The target was a signal peptide and transmembrane protein from Rhodopirellula, possibly a single domain of it.

Target sequence: MSSNSPSQRPPANELTAEELILQMEVEEVQELLGDMGFDPRPEFARGIQQLVASLGSLDAAIIALQDNLVQRRAA

Starting antibody Fv, numbered sequentially along its heavy (H:) and light (L:) chains: VH: EVQLVQSGAEVKKPGESLKISCKGSGYTFTHILTGWVRQMPGKGLEWMGIISLKDLVARYSPSFQGQVTISADKSITTAYLQWSSLKASDTAMYYCARAKALLPRFYWGQGTLVTVSS VL: DIVMTQTPLSSPVTLGQPASISCRSSQSLVAFISIQRLSWLQQRPGQPPRLLIYDASKRASGVPDRFSGSGAGTDFTLKISRVEAEDVGVYYCMQVLQTPYTFGGGTKVEIK

Folding the sequences together gives this model.
Amino acid sequence: MSSNSPSQRPPANELTAEELILQMEVEEVQELLGDMGFDPRPEFARGIQQLVASLGSLDAAIIALQDNLVQRRAA
Amino acid sequence: EVQLVQSGAEVKKPGESLKISCKGSGYTFTHILTGWVRQMPGKGLEWMGIISLKDLVARYSPSFQGQVTISADKSITTAYLQWSSLKASDTAMYYCARAKALLPRFYWGQGTLVTVSS
Amino acid sequence: DIVMTQTPLSSPVTLGQPASISCRSSQSLVAFISIQRLSWLQQRPGQPPRLLIYDASKRASGVPDRFSGSGAGTDFTLKISRVEAEDVGVYYCMQVLQTPYTFGGGTKVEIK
């Protein structure tokens, strides 16, 4: 039991990938997408954050984003 | 583009304190991880610990917990490695290494030679 | 902690001949989207470590194509197709999946 605030966020170097990506600014997520070989557009970065929030899995979020891009064909 | 620059070589006596630094430049990415690595003369690489420049919390490998302090100053994008009381066995080369969070592709500083002798 | 076991300890090689270095981890290094969190480092005599290979198989910027990495899960290999004099040094594998990050024991590549 800590005498510190119970609402304190865990440190970034203790966060899961999902938790960390939800804390990142859109621009940081864009940079990560580009570094990973994905299209670094802001809407895709926000899309990944939204999918991580709803699906709870970065893997699932990336797969869902990739599927949506293939389905659109014009994205 | 971005370079890691470490502070210069140090010659110290046992029992003295020391703080060495590792400065990066040109950052727009806030979730930067900086790690410290020891290489004793003629030996391999040993991970000492890591700090996030976002929230300044350090984590240590078990054998270094309580032996050194890792800290950072986010405003100048600088991480530090500190001893309160040096031992002769602390004689080594110390490297810092930096990566973006979620992309742990570490790029290395030039090293800081620390020599501790009586 | 993830233990990294690297072989051989020393690899004396005739100039122009291939070298192969093996690295095994005590647990799988697979991360999200099947990324292999294994890096290879080169340390030339008197120099800091240099990132050669990341994600098991991707060459870092400026690394010649005679260096290649392969493997997945727990078994990884670094190959130098034709060793040159400038390739002398110690090579380390490094797992970057989870802290504390850990290194193999190193493989010294030297010209015989």

All structures and binding outcomes here were computed, not measured.

Candidate 1 was H:L103->I in CDR-H3, where the leucine lay against target residues L32 and D35 (target residues carry no prefix). Relative to the start, the change made the predicted interaction stronger. The isoleucine kept both contacts and added E31, so its branched shape may have fitted this helix better, although L:I33 lost contact with F38. This became the working design.

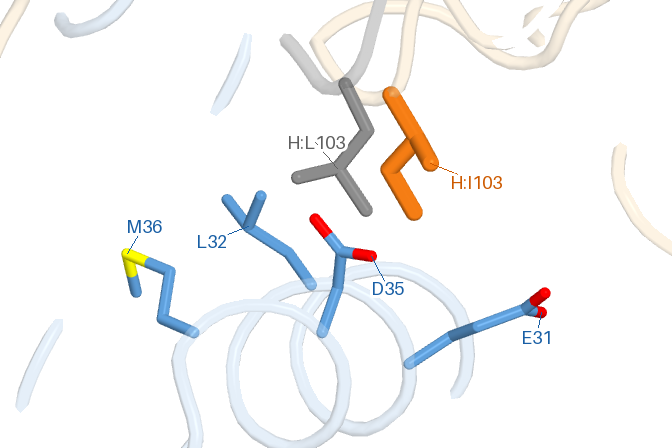
H:L103->I, with the old side chain gray, the new one orange, and target E31, L32, D35 and M36 blue. Dashes in these pictures mark polar contacts in a single prediction; a bond that most other predictions lack is treated as absent in the text.

Candidate 2 was L:I33->L in CDR-L1. The isoleucine touched M36 and I62 and made a backbone hydrogen bond to D59. Under this variant, interaction was predicted to be strongly disfavoured. The leucine kept that bond and met F38, D59 and I62 but left M36, while several heavy-chain contacts were gained or lost. These shifts did not clearly explain so large a drop.

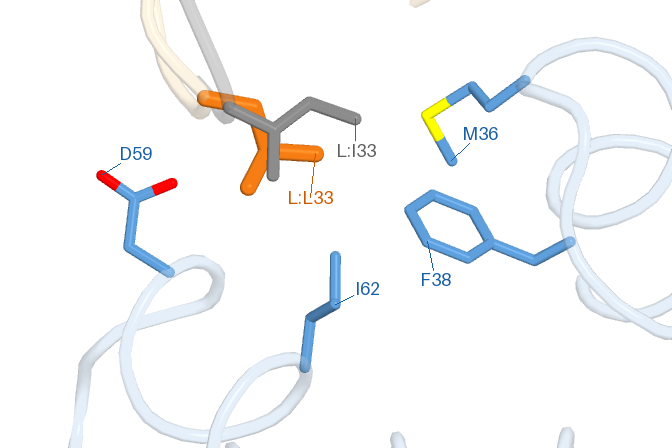
L:I33->L beside target M36, F38, D59 and I62.

Candidate 3 made the change H:D55->Y in CDR-H2, where the aspartate rested on P11 and A12 and hydrogen-bonded to the A12 backbone. The variant's modelled grip was far looser than before. No reliable bound structure emerged. Tyrosine was probably too bulky to reproduce the short polar contact with this target loop.

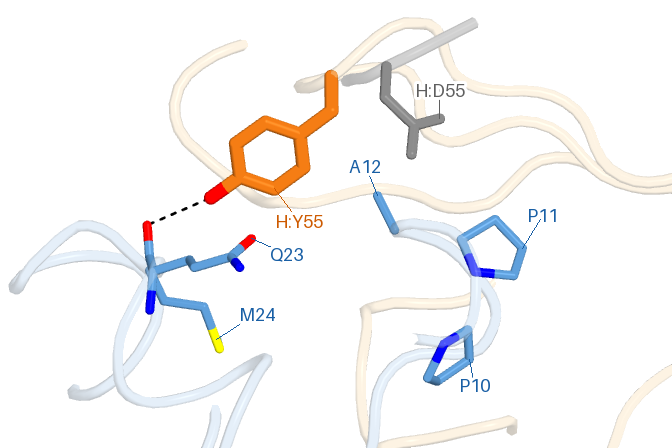
H:D55->Y near target P10, P11, A12, Q23 and M24.

Candidate 4 was L:F32->M in CDR-L1, replacing a ring that contacted A17, M36 and L58. Relative to the working design, the predicted interaction was weaker. Methionine reached M36, L58 and I62 but not A17, and H:D55 lost its hydrogen bond to A12. A flexible chain may have braced this hydrophobic surface less well than a ring.

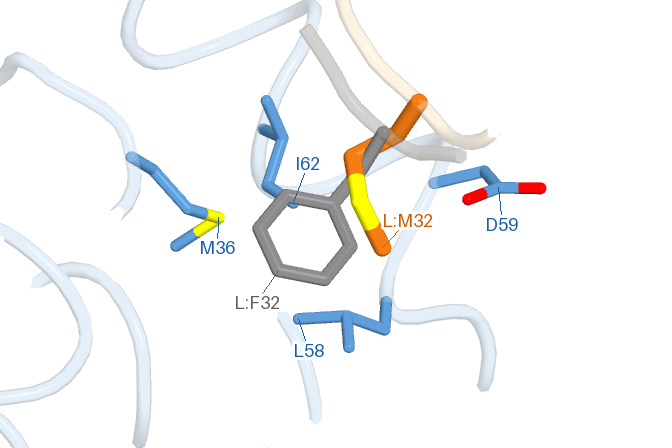
L:F32->M near target M36, L58, D59 and I62, with the old binder laid onto the new pose.

Candidate 5 combined H:T30->K/L:I33->F. The threonine, in CDR-H1, hydrogen-bonded to E28, including through the backbone; the isoleucine touched M36 and I62 and had its backbone bond to D59. Under this pair, interaction was predicted to be favoured. Both backbone bonds survived. The lysine lay along E28 and formed a salt bridge with E25, while the phenylalanine added F38. Charge pairing and fuller hydrophobic packing were both plausible causes, but neither change was tested alone. Both entered the working design.

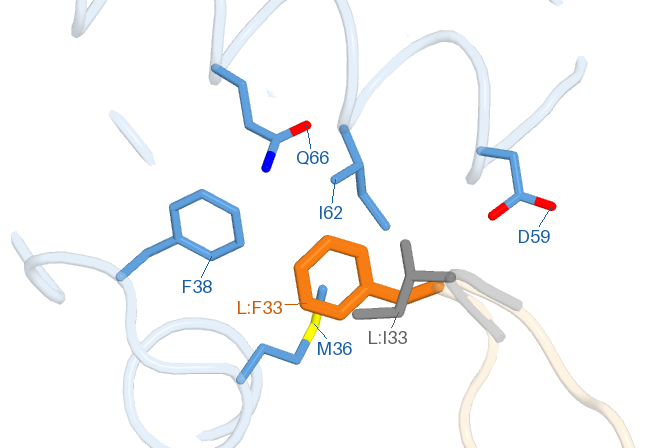
L:I33->F among target M36, F38, D59, I62 and Q66.

Candidate 6 was H:F29->Y in CDR-H1, where the ring sat against M24, E28 and E31. The computed grip was about as tight as before. Tyrosine met the same residues, suggesting that its hydroxyl added little. The working design kept phenylalanine.

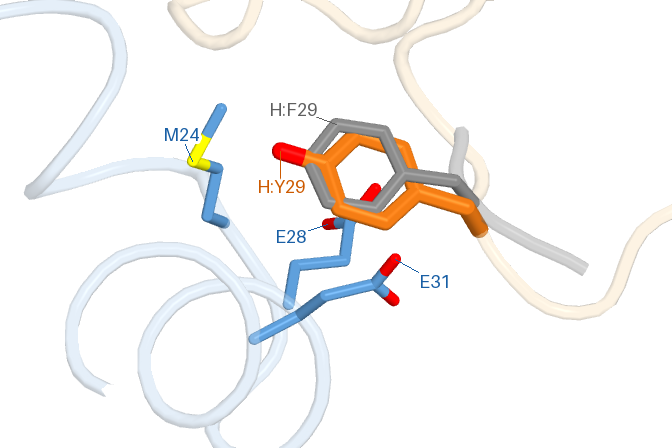
H:F29->Y beside target M24, E28 and E31.

Candidate 7 was H:L102->V in CDR-H3. The leucine nestled among A17, L20, I21, M24 and L32. The change made the predicted interaction much weaker than the working design's. The complex could not be modelled with confidence, but the shorter valine probably failed to fill this hydrophobic site.

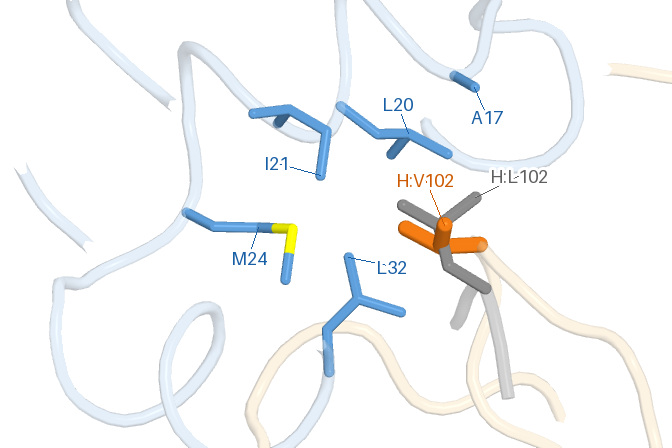
H:L102->V among target A17, L20, I21, M24 and L32.

Candidate 8 was L:F32->N, at a ring that now touched A17, L32 and L58. With asparagine there, interaction was predicted to be disfavoured. The new residue only grazed A17 and D59, and neighbouring L:F33 lost F38 while gaining packing against D59. A small polar amide seemed a poor match for this nonpolar patch.

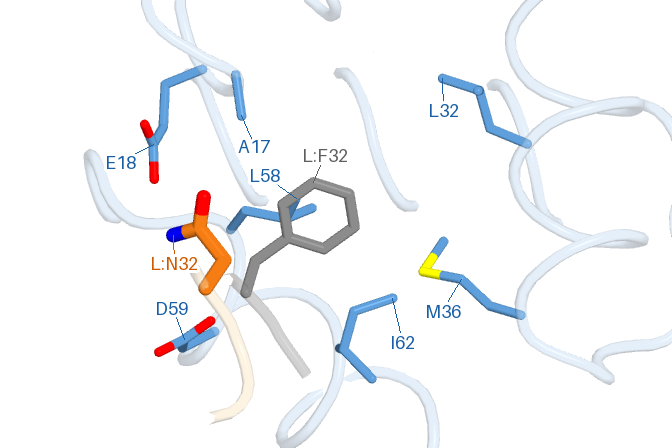
L:F32->N near target A17, L32, M36, L58 and D59.

Candidate 9 was H:I103->P, replacing the CDR-H3 isoleucine that lay against E31, L32 and D35. The variant's predicted hold on the target was far looser. It gave no dependable binding geometry. Proline restricts the backbone and lacks an amide hydrogen, so it may have distorted the loop that also carried H:L102.

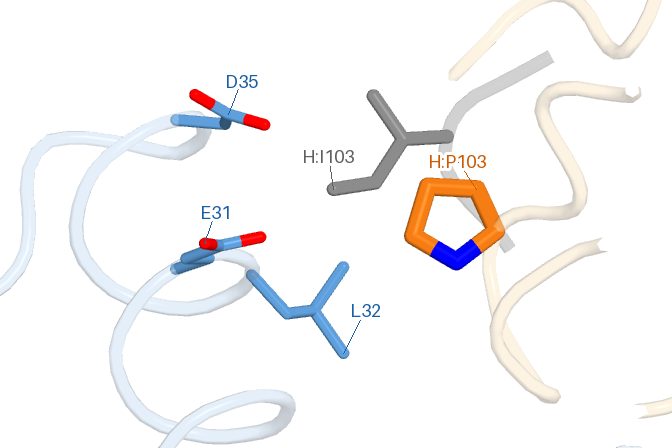
H:I103->P beside target E31, L32 and D35.

Candidate 10 combined H:K30->N/H:A101->L. The lysine paired with E25 and contacted E28, while the CDR-H3 alanine only brushed L20 and M24. Relative to the working design, the pair made the computed interaction much weaker. Neither new residue could be placed reliably. Loss of the salt bridge, crowding beside H:L102, or both could have been responsible.

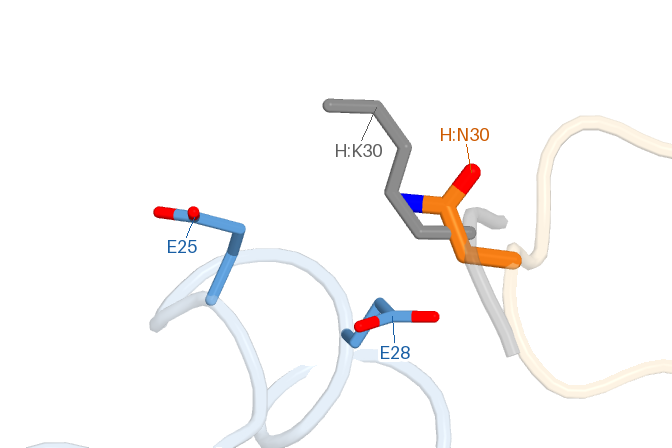
H:K30->N beside target E25 and E28.

Candidate 11 was H:F29->T/L:F33->A. The heavy-chain ring contacted M24, E28 and E31, and the light-chain ring M36, F38 and I62. Under this variant, modelled interaction was disfavoured. Threonine made only glancing contact with E25 and E28, and alanine kept just the backbone bond to D59. Lost packing was the likely cost, though it could not be apportioned between the two sites.

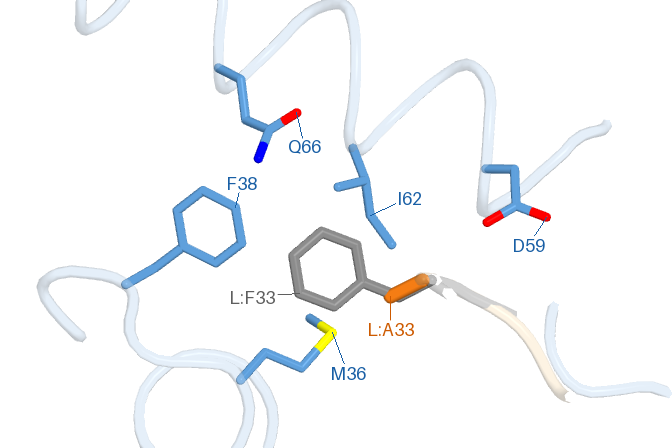
L:F33->A near target M36, F38, D59, I62 and Q66.

Candidate 12 was H:V57->W in CDR-H2, where the working design's valine had no persistent target contact. The predicted grip was looser than before. Tryptophan reached R9 and P11, so the contacts alone did not explain the decline. Its bulk may have been awkward beside that stretch of the target.

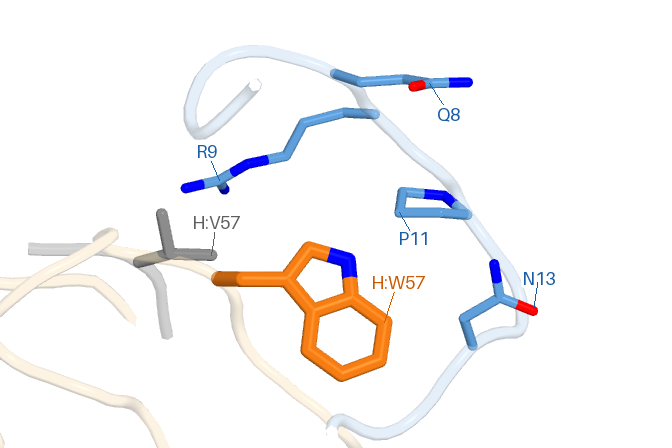
H:V57->W near target Q8, R9, P11 and N13.

Candidate 13 was H:L102->I, at the CDR-H3 leucine surrounded by A17, L20, I21, M24 and L32. Against the working design, the predicted interaction was much weaker. No trustworthy bound arrangement was found. Isoleucine matches leucine in size, so lost volume could not be the whole explanation at this position. Like valine, it branches next to the backbone, a shape the site apparently tolerated poorly.

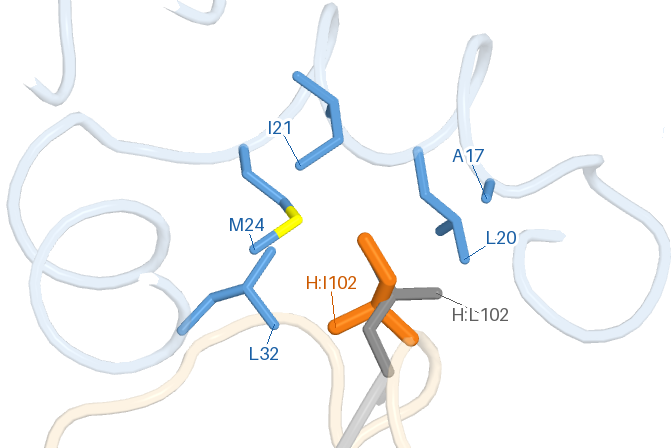
H:L102->I among target A17, L20, I21, M24 and L32.

Candidate 14 was L:F32->V, exchanging the CDR-L1 ring that rested on A17, L32 and L58. Interaction was predicted to be heavily disfavoured under this change. Valine merely skimmed M36, D59 and I62, and L:F33 lost its backbone bond to D59. Together with the methionine and asparagine results, this suggested that the ring's size and shape mattered beyond hydrophobicity alone.

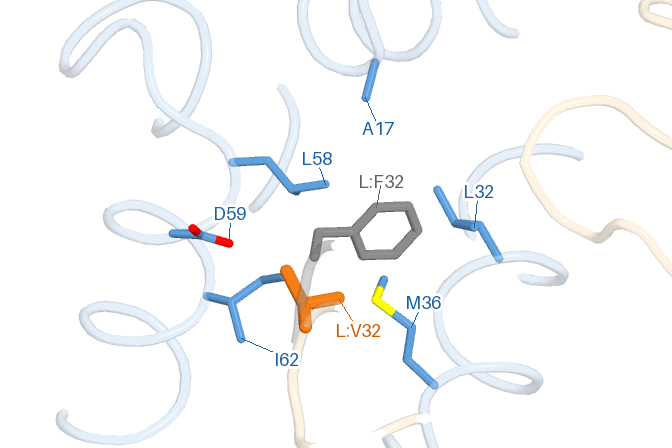
L:F32->V near target A17, L32, M36, L58, D59 and I62.

Candidate 15 was H:V57->N, at the CDR-H2 valine that lacked a stable target partner. The modelled grip was neither appreciably tighter nor looser. Asparagine also formed no lasting contact, consistent with a position that accepted small side chains of either polarity. Valine stayed.

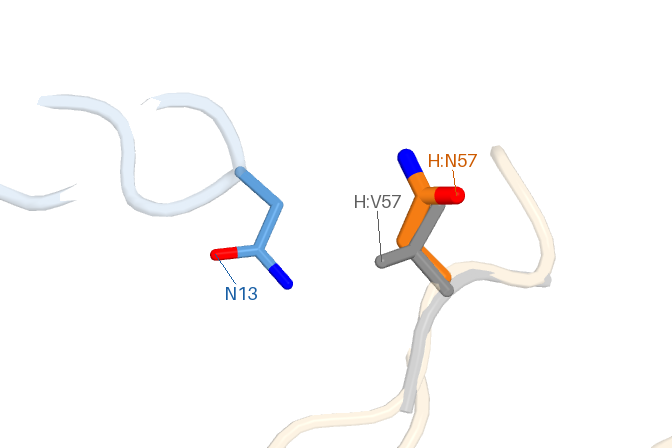
H:V57->N near target N13.

Candidate 16 was H:K54->Y in CDR-H2, where the lysine made no consistent contact with the target. Relative to the working design, the change made the predicted interaction stronger. Tyrosine settled against A12 and Q23, and H:V57 regained a backbone hydrogen bond to N13. The ring probably bridged the target's loop and adjacent helix, steadying this edge of the interface. The change was kept.

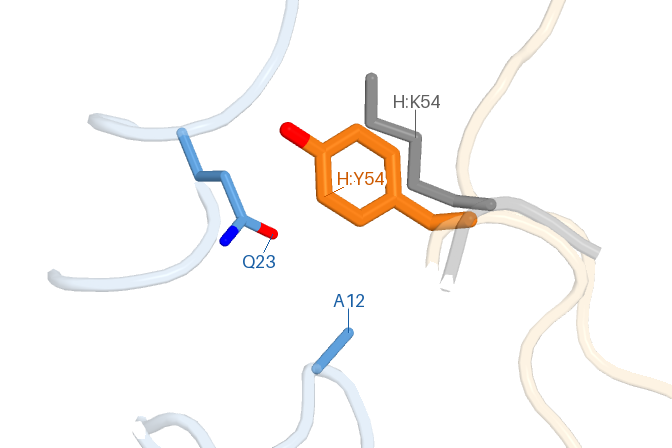
H:K54->Y beside target A12 and Q23.

The best design overall was candidate 16, carrying H:T30->K/H:K54->Y/H:L103->I/L:I33->F. Its predicted binding was far better than that of the start, and its interface was modelled with confidence.

Final sequence: VH: EVQLVQSGAEVKKPGESLKISCKGSGYTFKHILTGWVRQMPGKGLEWMGIISLYDLVARYSPSFQGQVTISADKSITTAYLQWSSLKASDTAMYYCARAKALIPRFYWGQGTLVTVSS VL: DIVMTQTPLSSPVTLGQPASISCRSSQSLVAFFSIQRLSWLQQRPGQPPRLLIYDASKRASGVPDRFSGSGAGTDFTLKISRVEAEDVGVYYCMQVLQTPYTFGGGTKVEIK

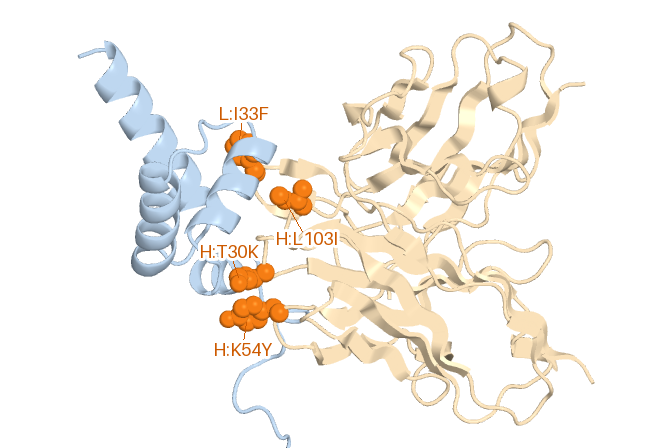
The whole final complex, with the target pale blue, the binder pale orange and the side chains that differ from the start as orange spheres.

The predictions favoured a binder with closely fitted hydrophobic side chains against the target's helices: leucine at H:102 among A17, L20, I21, M24 and L32, isoleucine at H:103, and phenylalanines at L:32 and L:33 over M36, F38, L58 and I62. Aromatic rings also suited H:29, where phenylalanine and tyrosine were about equal, and H:54, where tyrosine reached A12 and Q23.

Around this core, the favoured design met acidic target residues with basic ones: H:R59 at E14, H:K100 at E31, H:R105 at D35 and H:K30 near E25, although none was tested alone. Hydrogen bonds tied H:H31 to Q23 and E28, and H:D55 to the A12 backbone. The predictions argued against valine or isoleucine at H:102, proline at H:103, nonaromatic replacements at L:32, leucine at L:33, and bulky rings at H:55 or H:57.